# Mutational analysis of a minibinder against an oxoglutarate dehydrogenase inhibitor

The target was the oxoglutarate dehydrogenase inhibitor from Anaeromyxobacter.

Target sequence: MLATFDLAGPAAAPSLVCSFASHLDAFGRVLRLSDGLTIGRADQADLPVDDRGASRLHARIARRQDGAWTITDLGSTNGTFVNGVRVRSAVLRDGDEIRVGAVTAFRFSARGDLRRTALAA

Starting minibinder sequence: SNEEEIEELDREIKRLKRKMKKLEEQVYDIIDSPENEDGEDGEGLTPESIKEENKILKKLKKVLLKLVRTRARRRAAAQ

Predicted structure:
């Protein structure tokens, strides 16, 4: 894993940083967001999660025309959570923590400050 | 000695991994509980179960962070 860096430049893209996973190798991994990104256990999900409590296609992240990023639950069995609160859909704000499945969590970084995002409480 | 420190850190890593697994099993026990089965108008976890799950997840995060730090110390000791 080589994605750890201190970049927050003008072209920095919004990202998800793994803030918890059962497999320690996943902790701190970064995925740059793209419109329509899917999260789930299925191999075809854009962000696959190895978590028995996650649905195959669990949630989707999309960019609205005003530039805001949203997460939408795709009818998951166990729900999608933002900062510990179950949501059907929510606008993501910098530092929000998204949980899909039993334990797997990601922190949303609006500017791509990757180093501090994975370790923040 | 350096070898003794590495052995001590390896034991701590093993202990922390077991603790993490035990806490994860508690989360699955909540998810798999009969009152949280899908197909009901509650769709998944009850509010009480979400609250309990959040408490366990806070403990898990603390254990994970300690595990990450302990593994870093072990790598440093091995160099």

All structures and binding effects described here were predicted by computation rather than measured.

## The Arg52, Arg99 and Phe20 surfaces of the target

The first candidate carried Y28M/L57E. Tyr28, in the binder's first helix, lay against target Arg52 and Ala102, while Leu57, in the second, rested on target Arg99 and Val103. With these mutations, the binder was predicted to bind far less avidly than the starting design, which remained the current lead. No bound arrangement could be modelled reliably. Losing an aromatic ring or placing a charge beside nonpolar Val103 could each have been responsible.

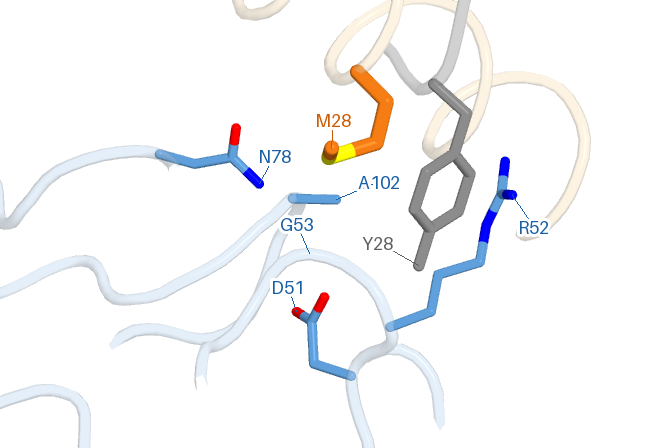
Y28M near target Arg52 and Ala102, with the old side chain in gray, the new one in orange and target residues in blue. Here and below, any dashes link polar atoms that lie close in one sampled model; some don't hold up in repeat predictions, and the text doesn't count them.

D32N replaced the first-helix aspartate that formed a salt bridge with target Arg52. In the model, it appeared to impair binding severely, and the binder's placement became uncertain. Because asparagine is about the size of aspartate but neutral, the charge pairing probably mattered.

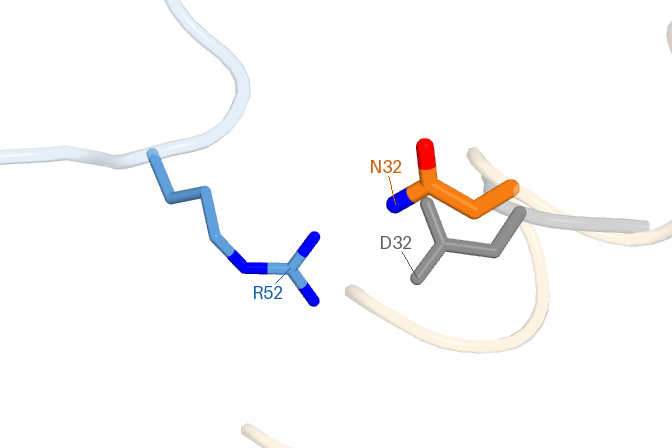
D32N beside target Arg52, with the variant laid onto the earlier design's pose.

E24Q/E53K altered binder Glu24, which hydrogen-bonded to target Ser22 from the first helix, and Glu53, which formed a salt bridge with target Arg99 from the second. The computed outcome was a greatly destabilized complex, with no dependable geometry. Repulsion between the new lysine and Arg99 was a plausible cause, although neither mutation was examined alone.

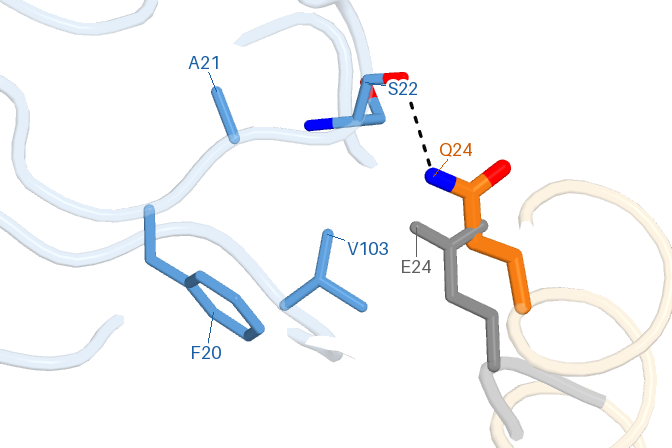
E24Q near target Phe20, Ala21, Ser22 and Val103.

L60K put lysine in place of a second-helix leucine that leaned on target Phe20. With it, the binder was expected to hold the target much less tightly. No credible complex emerged, perhaps because a charged group was costly to bury against the phenylalanine ring.

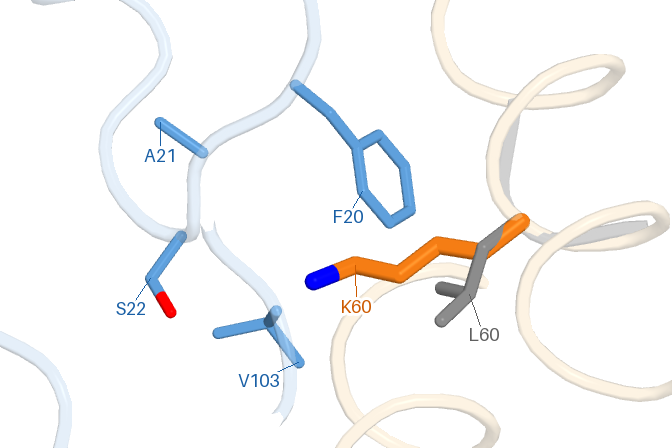
L60K beside target Phe20, Ala21, Ser22 and Val103.

## The target's Leu24 and Phe27 patch

R71K lay toward the end of the second helix, where binder Arg71 touched target Leu24. It appeared to have little effect on predicted binding and was not retained. Lysine made the same contact, suggesting that the hydrocarbon stem of either basic residue could serve.

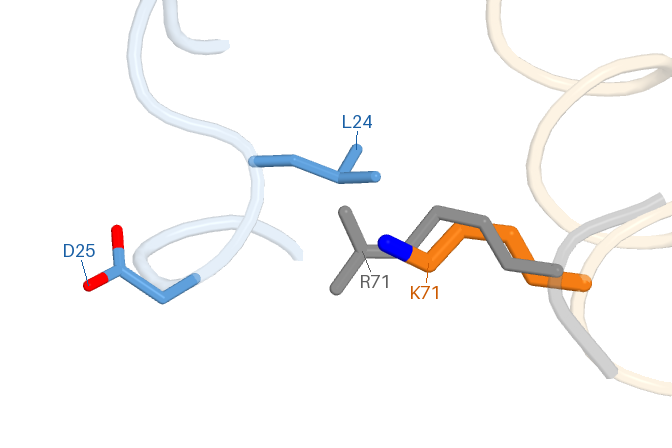
R71K beside target Leu24 and Asp25.

V68L enlarged a nearby binder valine that sat against target Phe27. The modelled stability of the complex was essentially unchanged, and the current lead stood. Leu68 still met Phe27, while binder Leu45 lost contact with target Phe81. Position 68 seemed to have room for the extra carbon without profiting from it.

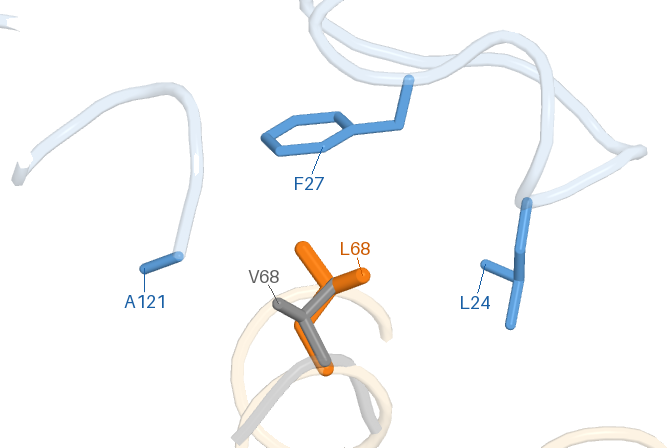
V68L near target Leu24, Phe27 and Ala121.

## The target's Ala102 loop and Phe81 strand

Y28N exchanged the binder tyrosine lying over target Arg52 and Ala102 for a short amide. With this mutation, the binder was predicted to bind far less avidly. Asn28 only grazed Ala102, which suggested that it lacked the reach and broad face with which tyrosine spanned both target residues.

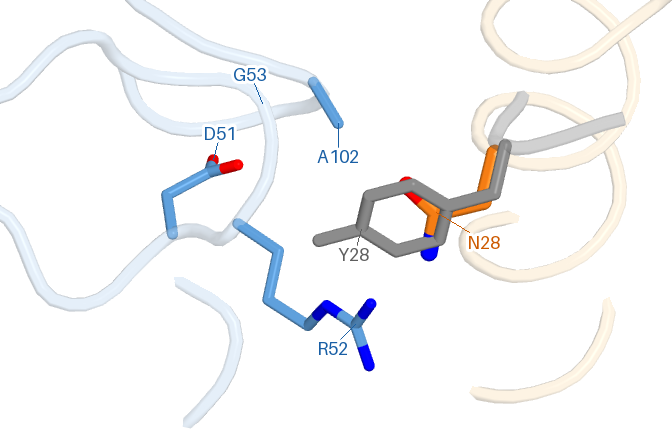
Y28N near target Asp51, Arg52, Gly53 and Ala102.

Y28W/I50V enlarged that same ring and shortened binder Ile50, which met target Phe81 from the second helix. The pair appeared to impair modelled binding greatly. Trp28 kept the tyrosine's partners and added target Gly53, and Val50 still reached Phe81, but binder Glu24 lost its hydrogen bond to target Ser22. These modest differences did not readily explain so large a decline, and neither mutation could be blamed individually.

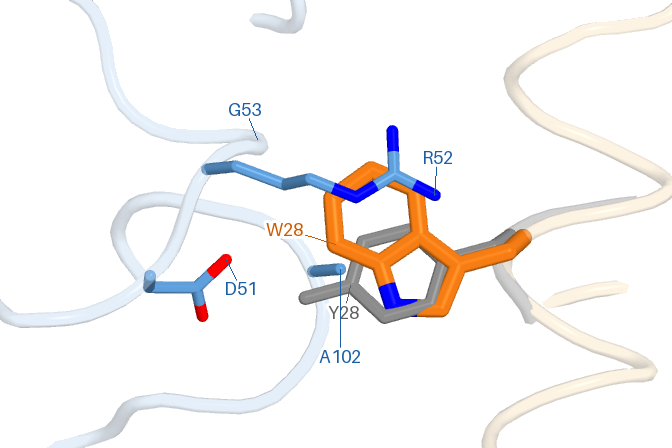
Y28W near target Asp51, Arg52, Gly53 and Ala102.

L45M fell in the loop between the binder's helices, where Leu45 rested on target Phe81. The predicted outcome was a less stable complex. Met45 left Phe81 and merely brushed target Asn78, possibly because its flexible, unbranched chain settled less readily on the ring.

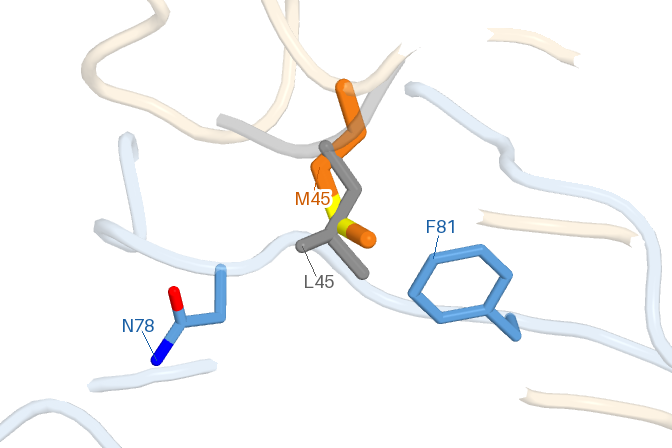
L45M near target Asn78 and Phe81.

## The target surface around Phe20, Phe27 and Val103

L60Q/L65V changed binder Leu60, which lay on target Phe20, and Leu65, a second-helix residue in marginal contact with target Phe27 and Leu119. With both mutations, much weaker binding was expected. Gln60 stayed against Phe20, whereas Val65 had no consistent partner. Binder Glu24 moved from target Ser22 to Val103, binder Val27 lost Val103, and binder Leu57 gained Phe20. As with Lys60, a polar group without a ring may have suited Phe20 poorly, though L65V could also have contributed.

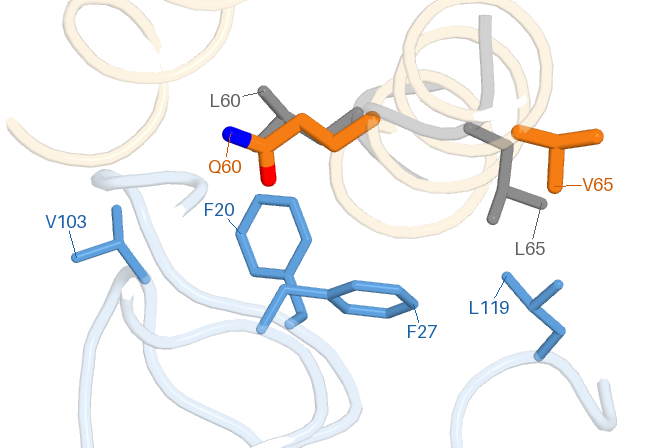
L60Q/L65V with target Phe20, Phe27, Val103 and Leu119.

V27I added a carbon to the first-helix valine that nestled against target Ala102 and Val103. It appeared to impair predicted binding. Ile27 retained only Ala102, and Val103 also lost binder Leu57 while gaining binder Glu24. The added bulk may have disturbed the fit of both helices around this target loop.

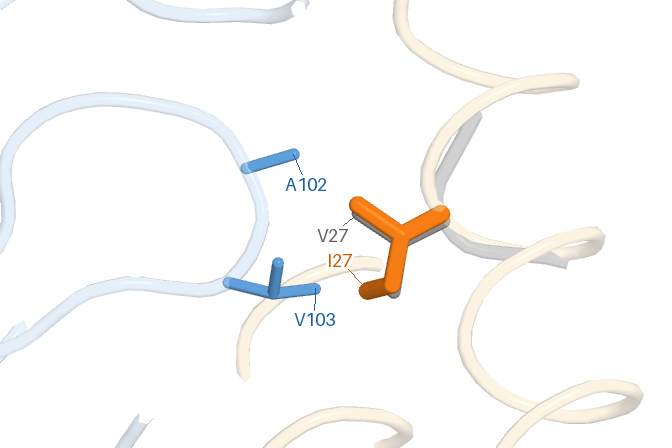
V27I beside target Ala102 and Val103.

L65R introduced a charge where binder Leu65 skimmed target Phe27 and Leu119. The computed complex was about as stable as before, and the mutation was not adopted. Arg65 made only glancing contact with target Leu119 and Ala121, consistent with a peripheral position where a charge could remain in water.

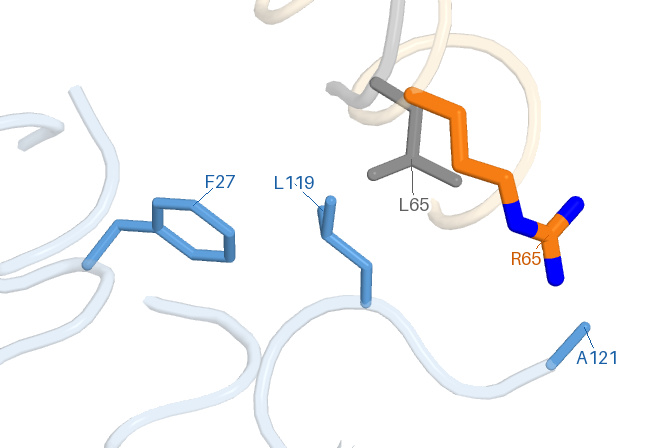
L65R near target Phe27, Leu119 and Ala121.

M20L/I31V altered the binder's first helix at Met20, which touched target Phe20, and Ile31, which touched target Ala102. With this pair, the binder was predicted to bind far less avidly. Leu20 scarcely reached target Ser22, and Val31 only brushed target Asn78 and Ala102. Binder Tyr28 and Leu57 gained contacts with target Val103 and Phe20, respectively, but these apparently failed to offset the shorter reach of one or both mutated side chains.

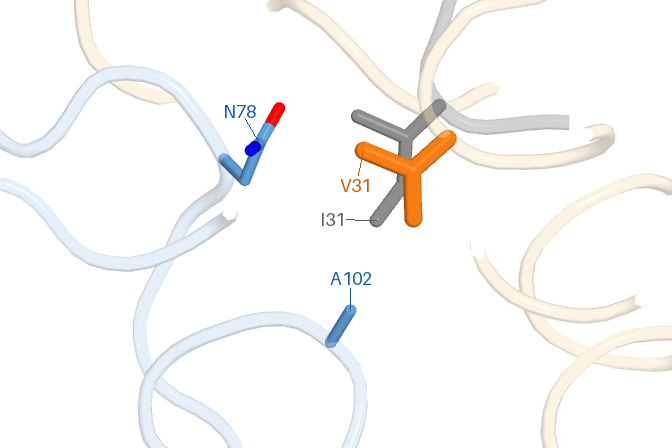
I31V near target Asn78 and Ala102.

E24D/L64E shortened the binder glutamate bonded to target Ser22 and replaced Leu64, which lay against target Phe20 and Phe27 from the second helix. The mutations appeared to impair computed binding severely, so the starting design was still the current lead. The binder could not be placed with confidence. A carboxylate between aromatic rings was probably unfavorable, and Asp24 may also have fallen short of Ser22.

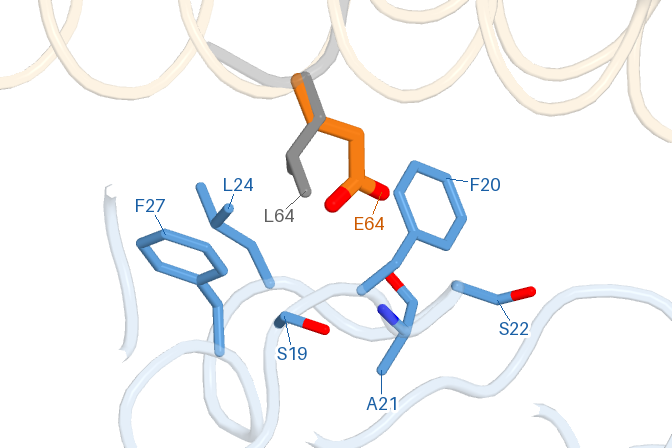
L64E near target Phe20, Leu24 and Phe27, with the variant laid onto the earlier design's pose.

E24K/L60Y reversed the charge of binder Glu24, the partner of target Ser22, and substituted tyrosine for the leucine on target Phe20. The predicted outcome was a more stable complex, and this candidate became the current lead, carrying both mutations forward. Lys24 preserved the hydrogen bond to Ser22 and lay along target Val103. Tyr60 contacted target Phe20, Ala21 and Val103 and hydrogen-bonded to the Ala21 backbone. Elsewhere, binder Leu57 and Lys61 gained Phe20 and binder Ile31 gained target Asn78, while binder Leu45 left target Phe81.

Unlike lysine or glutamine at position 60, tyrosine offered a broad ring for the nonpolar surface, with a hydroxyl beyond it for the backbone. That was a plausible source of the gain, but its share could not be separated from that of Lys24.

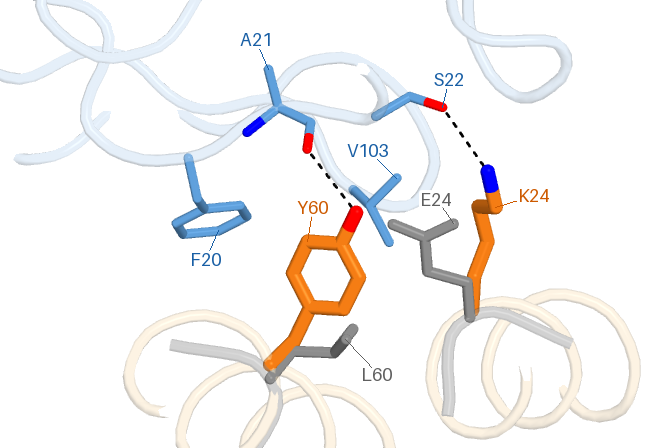
E24K/L60Y with target Phe20, Ala21, Ser22 and Val103.

K24F then replaced the new binder lysine, which engaged target Ser22 and Val103. With phenylalanine there, the binder was expected to bind far less avidly than the current lead, and Lys24 was kept. No trustworthy bound structure was obtained. The ring could not supply the hydrogen bond that both glutamate and lysine had made, and it may also have been too bulky.

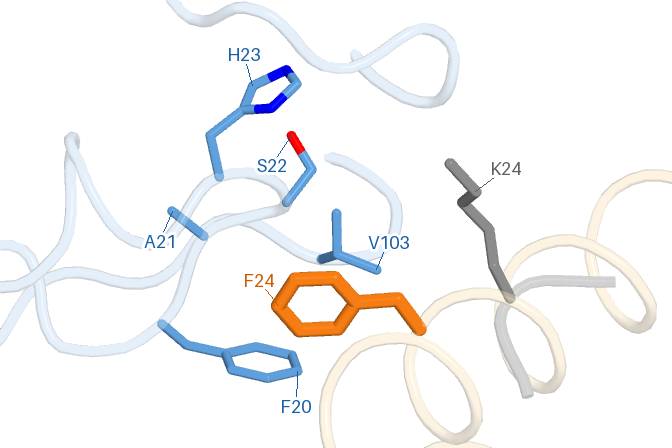
K24F near target Phe20, Ser22, His23 and Val103.

L64F introduced a ring where binder Leu64 now touched target Phe20, Leu24 and Phe27. It appeared to improve modelled binding and was carried forward into the current lead. Phe64 kept those partners and added target Ala21, although binder Tyr28 lost a hydrogen bond to target Asp51 and binder Leu57 withdrew from Phe20. The larger side chain probably filled this aromatic, nonpolar patch more completely, a reading consistent with the poor showing of the candidate containing Glu64.

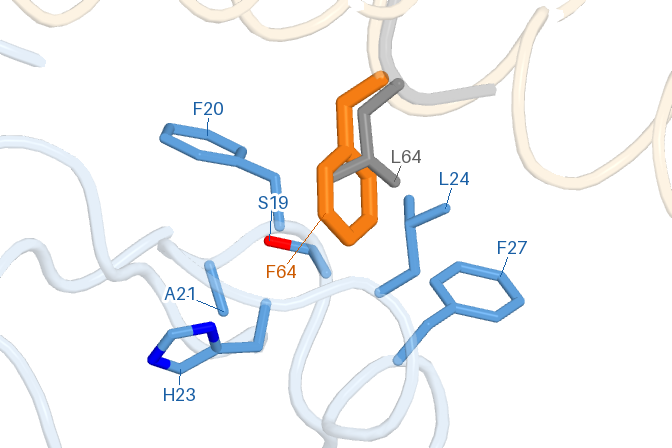
L64F among target Phe20, Ala21, Leu24 and Phe27.

D32G/F64L removed the binder side chain paired with target Arg52 and restored leucine where Phe64 covered target Phe20, Ala21, Leu24 and Phe27. The computed outcome was a destabilized complex, and neither mutation was kept. Leu64 no longer reached Ala21, and Gly32 traded the salt bridge for a backbone hydrogen bond to target Asn78. Binder Pro34 gained target Gly53 and Thr77, and binder Leu45 gained Asn78. Undoing L64F could have accounted for the decline by itself, so the effect of glycine remained unresolved.

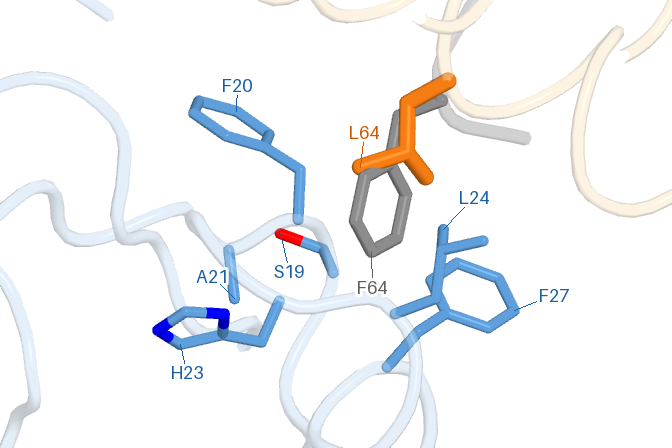
F64L among target Phe20, Ala21, Leu24 and Phe27.

## The interface as a whole

The best design overall carried E24K/L60Y/L64F. Its interface was modelled with confidence, and it was predicted to bind far better than the starting design.

Final minibinder sequence: SNEEEIEELDREIKRLKRKMKKLKEQVYDIIDSPENEDGEDGEGLTPESIKEENKILKKYKKVFLKLVRTRARRRAAAQ

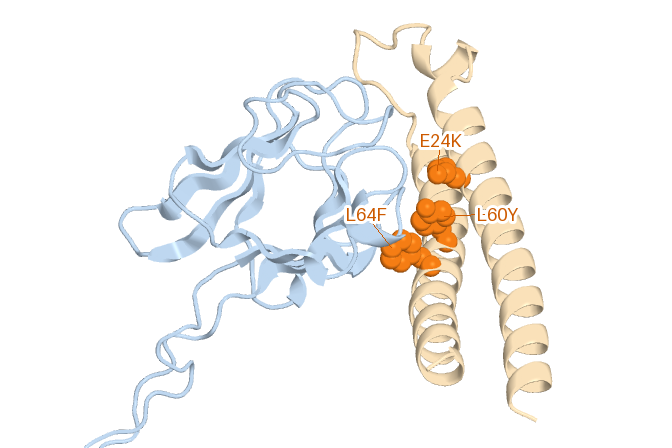
The whole final complex, with the target in pale blue, the binder in pale orange and the side chains of E24K/L60Y/L64F as orange spheres.

The predictions favored a binder that covered the target's Phe20, Leu24 and Phe27 surface with aromatic residues from its second helix. Phenylalanine at binder position 64 had the clearest support, since it helped as a single mutation. Tyrosine at 60, bonded to the target's Ala21 backbone, was favored together with lysine at 24. Position 24 seemed to need a long side chain able to hydrogen-bond to target Ser22, and residues of either charge supplied that bond.

Along the first helix, the models favored compact Val27 against target Ala102, Tyr28 across target Arg52 and Ala102, and acidic Asp32 paired with Arg52. Binder Ile31, Ile50 and Leu57 supplied further nonpolar contact, and Glu53 paired with target Arg99, although these were changed only in combination with other positions. Binder Asn54, bonded to the target's Gly84 backbone, and Lys61, paired with target Glu97, were never varied. Binder positions 65, 68 and 71 each tolerated a single substitution without benefit.

The predictions argued against lysine at binder position 60, phenylalanine at 24, isoleucine at 27, asparagine at 28 or 32, and methionine at 45. Less directly, because the evidence came from paired mutations, they also discouraged acidic residues at nonpolar positions 57 and 64 and a positive charge facing target Arg99.